# A minibinder on the strands and loops of a regulatory domain

The binder covers a patch of beta strands and adjoining loops, where polar side chains lie beside exposed hydrophobic ones. The patch belongs to an alpha-isopropylmalate synthase regulatory domain-containing protein from Bacillaceae. Every structure and every shift in binding described here comes from computation, not experiment.

Target sequence: MKYYSDNFYELIDLQVISNPIFPSASVKIKKGNQIFMSSTFGSGPIDALYSSIKEIIDLDIKLLEYKIRSVSRGKEALGKVKLQVDYKGEKYIAKTTDTDVIKSSALAYINVVNSNVVGNLLPV

Starting binder, a helical design of 85 residues: QSLSELLSRFSEEEFRAVIEELGVEPEFSDLMLELLQMFARMGGPSSDEEGREMKQRYRGVPPEERRRFIESMSRVVEALQRRAQ

The predicted pose of the binder on its target:
């Protein structure tokens, strides 16, 4: 049973380079049968991360809001990410949770694209 | 401590020496030197013309080589950090 379009994106790998005074990021993203890689630098680790993702997902997506907060679940501290974007005048929101807030941020971007932008653009 | 504050402590010759010492590939060396000098002046990428030029020059690196370039740049910055201590 097939559940994904060839146009859906999948986060395969990411790395935020560890030197905090030179923020940079690398991502590996699969689209269909193809794997794409991107690396860039930015004004901060999230800017670098989103810039690298935007190099692969070439859609006119505008970041409206990015929020992080800590959430406790029993014995674990989790990073919750809320991402709001604009695409062609429509607003979309993704929320993700992970102990790695960088990974959570990347997944929020990928999820908002897959669920709201790519999914809406594809004929059924 | 900002990248600009760190990098302003070094001359062009010191940048070249670290780039060579770390074995940075020749095709990356000139661009890397340019970026280090721009960071030293400006505090990194910005929305002004120099920041846009910096990003545009970086995009000249083939996409499949950009990870290697960024990793090499990080190693150079770390080496310079150690020399400033």
């Amino acid at each position: 049973m097939k559940y994904y379009s060839d146009n859906f994106y999948e986060l395969i790998d990411l790395q935020v380079i560890s030197n905090p005074i030179f923020p940079s990021a690398s991502v590996k993203i699969k689209k269909g049968n193809q794997i794409f890689m991107s690396s860039t630098f930015g004004s901060g680790p999230i800017d670098a991360l989103y810039s690298s993702i935007k190099e692969i997902i070439d859609l006119d997506i505008k970041l409206l809001e990015y929020k992080i907060r800590s959430v406790s679940r029993g014995k674990e501290a989790l990073g919750k990410v809320k991402l709001q974007v604009d695409y062609k005048g429509e607003k979309y929101i993704a929320k993700t949770t992970d102990t790695d807030v960088i990974k959570s941020s990347a997944l929020a971007y990928i999820n908002v694209v897959n669920s709201n932008v790519v999914g809406n653009l594809l004929p059924v | 401590q900002s990248l600009s504050e760190l990098l302003s402590r070094f001359s062009e010759e010191e940048f070249r020496a670290v780039i060579e010492e770390l074995g940075v590939e020749p095709e990356f060396s000139d661009l890397m030197l340019e970026l280090l000098q721009m960071f030293a002046r400006m505090g990194g990428p910005s929305s002004d013309e120099e920041g846009r030029e910096m990003k545009q020059r970086y995009r000249g690196v083939p996409p499949e080589e950009r990870r290697r370039f960024i990793e090499s740049m990080s190693r150079v910055v770390e080496a310079l950090q150690r020399r400033a201590q």

On the target, the strands present Gln15, Ile17, Ser24, Ser26, Ser39, Thr40 and Phe41, and a loop presents Asn19, Ile21 and Phe22. Each candidate is an edited copy of the incumbent, the best design so far, and is compared with it.

## The surface around Ser39, Phe41 and Asn19

What happens with R66M, in the binder's helix 5? The predicted effect is neutral, and the incumbent stays. Arg66 only grazes the target's Ser39 and Glu55, whereas methionine rests against Ser39 and Thr40. The binder shifts, bringing its Leu3 onto target Phe22 and its Lys55 into a hydrogen bond with target Ser51. However, its Tyr58 loses a hydrogen bond to the Ser39 backbone, and its Gln81 leaves target Ile21. The gains and losses plausibly cancel.

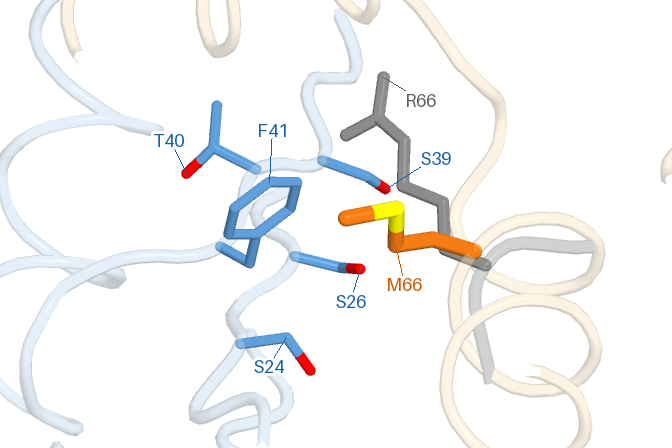
R66M near target Ser39, Thr40 and Phe41, with the old binder overlaid on the new pose, the old side chain in gray, the new one in orange and target residues in blue. In every panel, a dashed line is a polar contact in that particular model; the discussion ignores those that don't recur across predictions.

How does F39V, in helix 3, fare? It is inferior by the score and is dropped. The binder's Phe39 lies against the target's Phe22 and Phe41, and with valine the complex cannot be modelled reliably. Valine is also hydrophobic, but it is probably too short to reach both rings.

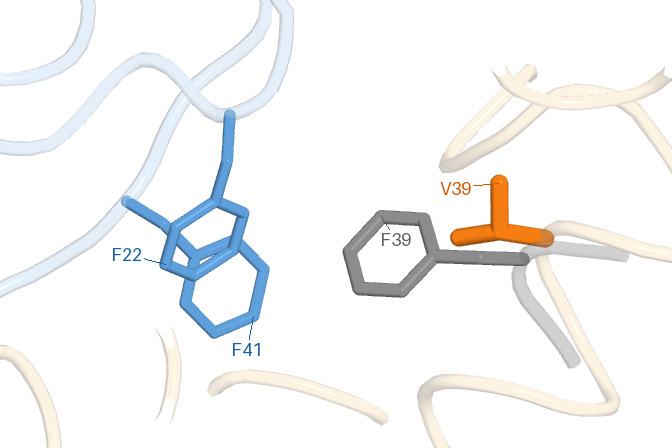
F39V overlaid on the earlier pose, with target Phe22 and Phe41.

What does E78A do in helix 5? The score is essentially level, so the incumbent remains. Glu78 just brushes the target's Asn19, and alanine makes no lasting contact. Such a marginal touch seems to contribute little.

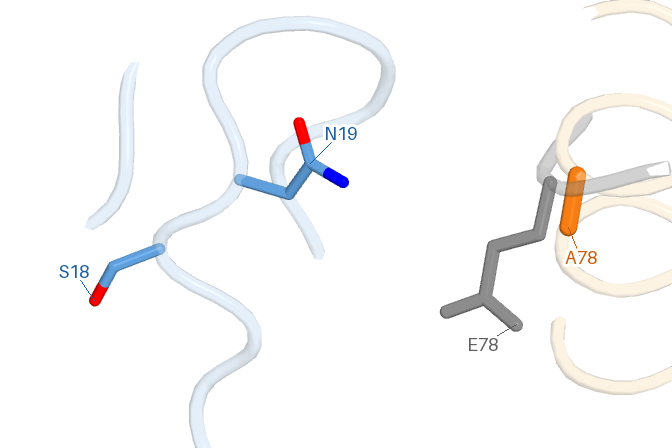
E78A beside target Ser18 and Asn19.

And S46G, in a loop of the binder? It is computed to be neutral and is not kept. Neither serine nor glycine holds a contact with the target, so there is no evident interaction to gain or lose.

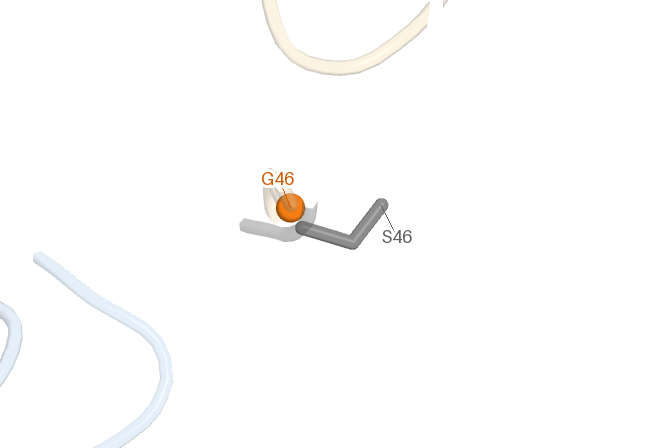
S46G, with the old binder overlaid on the new pose and no target residue near enough to show.

## The strand face and Phe22

What follows from I70E, in helix 5? The predicted effect is negative, and the edit is discarded. The binder's Ile70 sits at the center of the interface, against target Ile17, Phe22, Ser24, Ser39, Thr40 and Phe41. The glutamate candidate has no dependable placement. A likely reason is that burying a carboxylate here strips away its water without offering a positive charge in return.

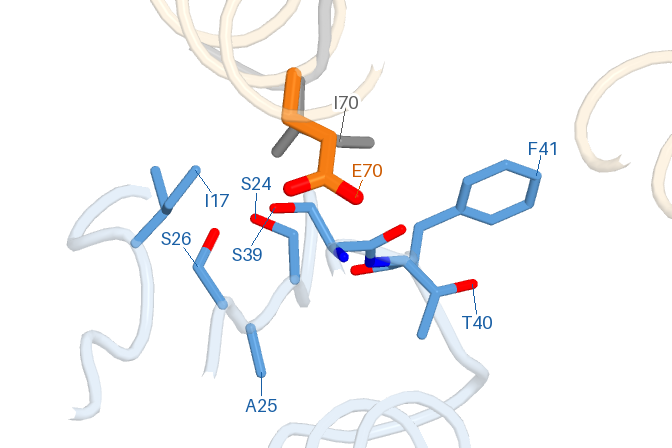
I70E overlaid on the earlier pose, among target Ile17, Ser24, Ser39, Thr40 and Phe41.

How does M73L, one helical turn along, compare? This candidate is inferior by the score, leaving the incumbent in place. The binder's Met73 leans on target Phe22, and with leucine the binding arrangement becomes uncertain. Both residues are nonpolar, so shape may matter: methionine's long, flexible chain can settle against a ring in ways that branched leucine may not.

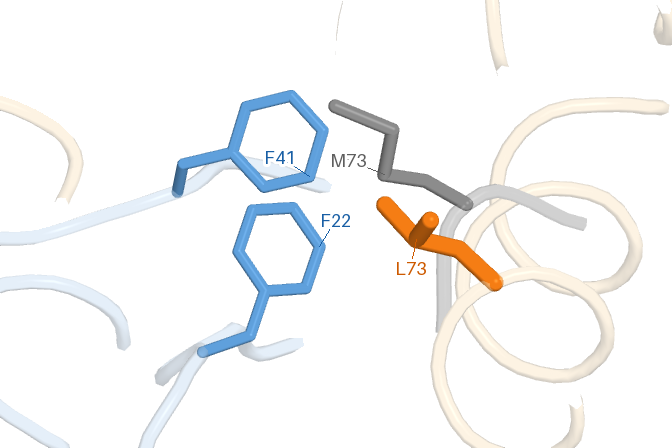
M73L with target Phe22 and Phe41.

What comes of Y58F, in helix 4? The predicted effect is negligible, and tyrosine stays. The binder's Tyr58 hydrogen-bonds to the backbone of target Ser39 and lies against Ser39 and Phe41. Phenylalanine lacks the hydroxyl for that bond and rests on Thr40 and Phe41, while the binder's Ile70 loses touch with Phe41. The ring appears to matter more than its hydroxyl.

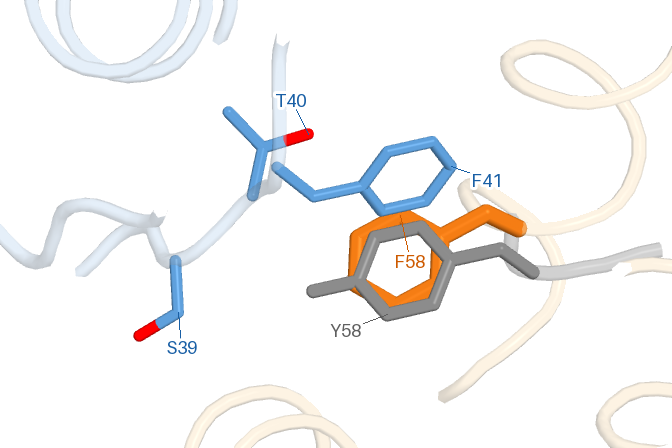
Y58F against target Ser39, Thr40 and Phe41.

What about K55Y, in the same helix? It is computed to be unfavorable and is set aside. The binder's Lys55 both lies along target Phe41 and hydrogen-bonds to its backbone. With tyrosine, no trustworthy pose emerges. A rigid ring probably cannot reproduce lysine's combination of a slender hydrocarbon stem and a mobile hydrogen-bond donor.

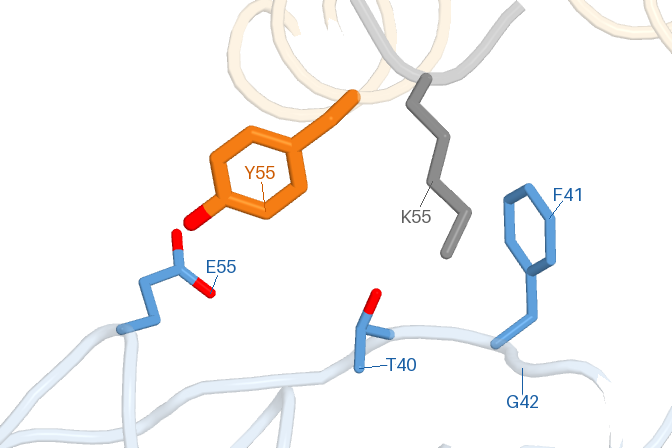
K55Y near target Thr40, Phe41, Gly42 and Glu55.

## Along helix 5

What does S74F bring? The candidate is inferior by the score and goes no further. The binder's Ser74 sits just within reach of target Ile17, Asn19 and Phe22. With phenylalanine, the model cannot place the binder with confidence. The space may be too tight for a ring, which also offers no hydrogen bond to Asn19.

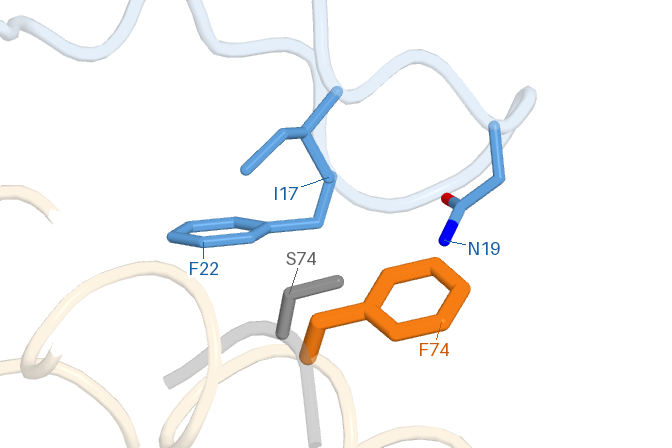
S74F facing target Ile17, Asn19 and Phe22.

What does S74N bring at the same position? The predicted effect is positive, and this candidate becomes the incumbent. Where serine only skims the surface, asparagine packs against target Ile17 and hydrogen-bonds to Asn19. Taken with the phenylalanine result, this suggests a gap that suits a modestly longer polar side chain.

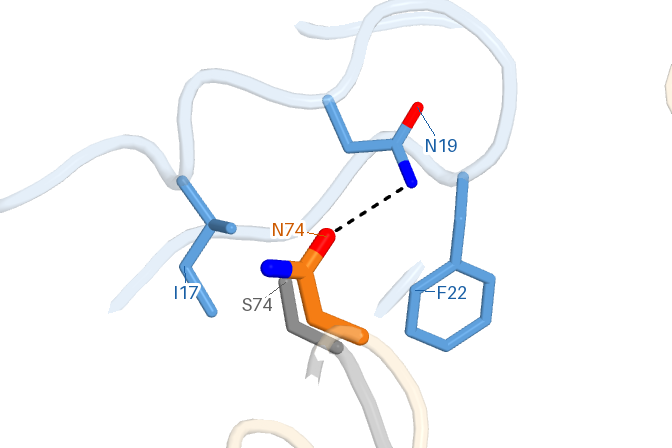
S74N facing target Ile17, Asn19 and Phe22.

How does Q81L, near the end of the helix, turn out? It is neither superior nor inferior by the score, so glutamine stays. Both side chains rest on target Ile21. The binder's Asn74 also gains a hydrogen bond to target Ser24, without a clear benefit. A more hydrophobic residue seems unnecessary at this edge.

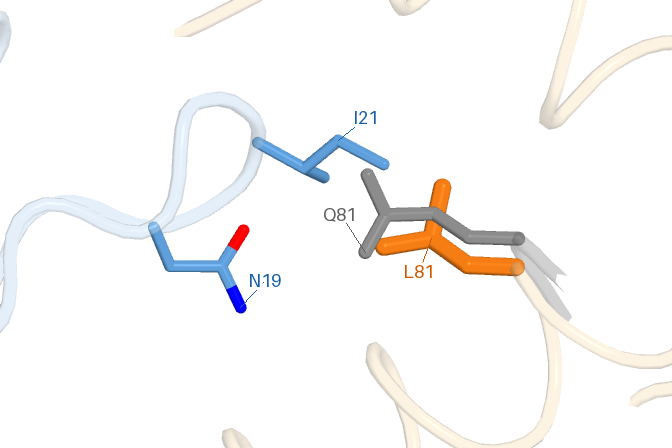
Q81L beside target Asn19 and Ile21.

What is the effect of M73N? It is computed to be strongly unfavorable and is rejected. The binder's Met73 covers part of target Phe22, and the asparagine candidate finds no reliable position on the target. Leucine at this position gives up methionine's shape, while asparagine gives up its nonpolar character too, which may explain the larger penalty.

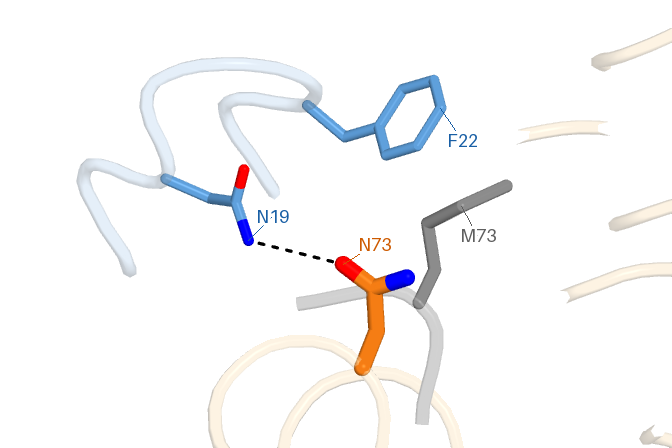
M73N near target Asn19 and Phe22.

Where does I70L lead? This candidate is far superior by the score and takes over as the incumbent, carrying S74N with it. In the preceding incumbent, the binder's Ile70 contacts target Phe22, Ser24 and Thr40. Leucine keeps these and also reaches Ser39 and Phe41. It branches farther from the backbone than isoleucine and generally suits helices better, so it may fit this surface with less strain. Together with the glutamate result, this points to a site that selects for both nonpolar chemistry and shape.

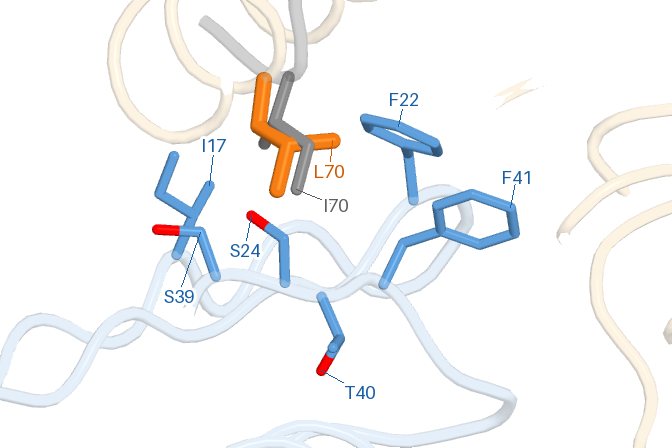
I70L among target Ile17, Phe22, Ser24, Ser39, Thr40 and Phe41.

## The flanks at Ile21 and Gln15

What happens with L6Q, in helix 1? The predicted effect is negative, so leucine is retained. In this incumbent, the binder's Leu6 only lightly touches target Ile21, and glutamine keeps no contact. Elsewhere, binder Leu3 meets target Pro20, and binder Leu7 and Phe39 meet Ile21. Meanwhile, binder Phe39 leaves target Phe41, Pro45 leaves Gly42, and Val77 leaves Phe22. Leu6's own faint contact hardly explains the result, but it may help hold the binder's helices in position.

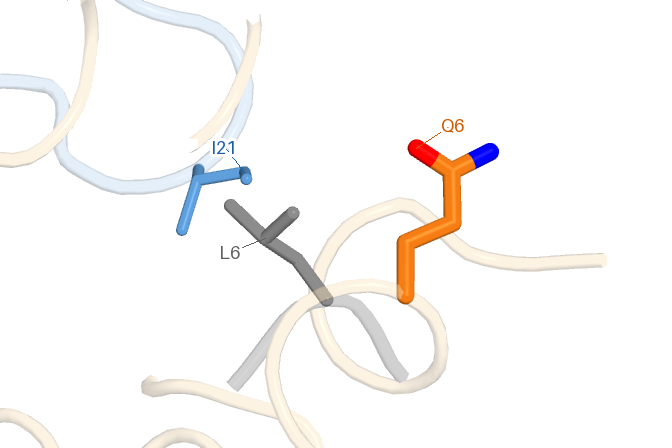
L6Q beside target Ile21.

How does L3A, in the same helix, fare? The predicted effect is strongly positive, making this the new incumbent, with S74N and I70L retained. The binder's Leu3 rests on target Ile21, and alanine still does. Binder Leu6 and Leu7 now settle on Ile21 too, and Leu35 reaches target Phe41, although Val77 loses contact with target Phe22. The smaller side chain probably lets helix 1 sit more snugly and its neighbors take part.

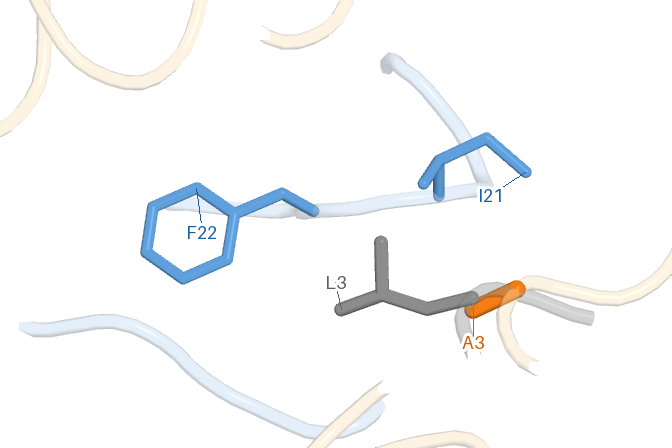
L3A with target Ile21 and Phe22.

What does E71A do in helix 5? It is computed to be unfavorable, and the incumbent stands. The binder's Glu71 lies against target Gln15 and hydrogen-bonds to it. Alanine does neither and merely grazes Ile17. A new contact between binder Tyr58 and target Thr40 apparently does not make up for the lost polar pairing.

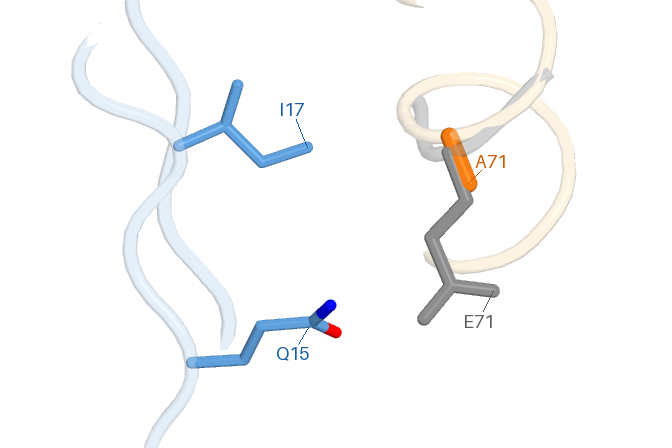
E71A near target Gln15 and Ile17.

## What this target wants from a binder

The best design carries L3A+I70L+S74N. It is far superior to the start by the score, and its interface is predicted with confidence.

Final sequence: QSASELLSRFSEEEFRAVIEELGVEPEFSDLMLELLQMFARMGGPSSDEEGREMKQRYRGVPPEERRRFLESMNRVVEALQRRAQ

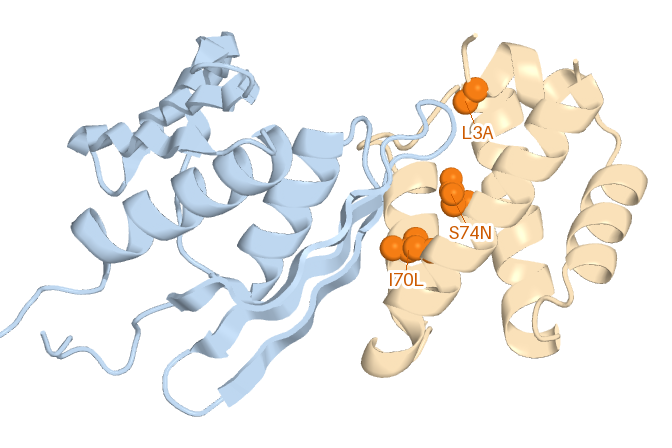
The whole final complex, with the target in pale blue, the binder in pale orange and the side chains that differ from the start as orange spheres.

The predictions favor a nonpolar center built around the target's Phe22 and Phe41. On the binder, that means leucine at 70, a large aromatic at 39 and flexible methionine at 73. Lys55 adds both packing and a backbone hydrogen bond at target Phe41, while position 58 accepts either tyrosine or phenylalanine.

Around this center, the predictions favor polar residues long enough to reach a partner: binder Asn74 for target Asn19, and binder Glu71 for target Gln15. The binder's Arg67 also hydrogen-bonds to Gln15 and forms a salt bridge with target Asp13 in the final model, though no edit tests it. At target Ile21, the favored arrangement is a small residue at binder position 3 with leucine kept at 6. Binder positions 46, 66, 78 and 81 tolerate the substitutions tried, without a predicted gain.

The changes the predictions argue against, all on the binder, are a buried acid at 70, a branched or polar replacement at 73, a bulky ring at 55 or 74, a shorter side chain at 39 or 71, and a polar one at 6.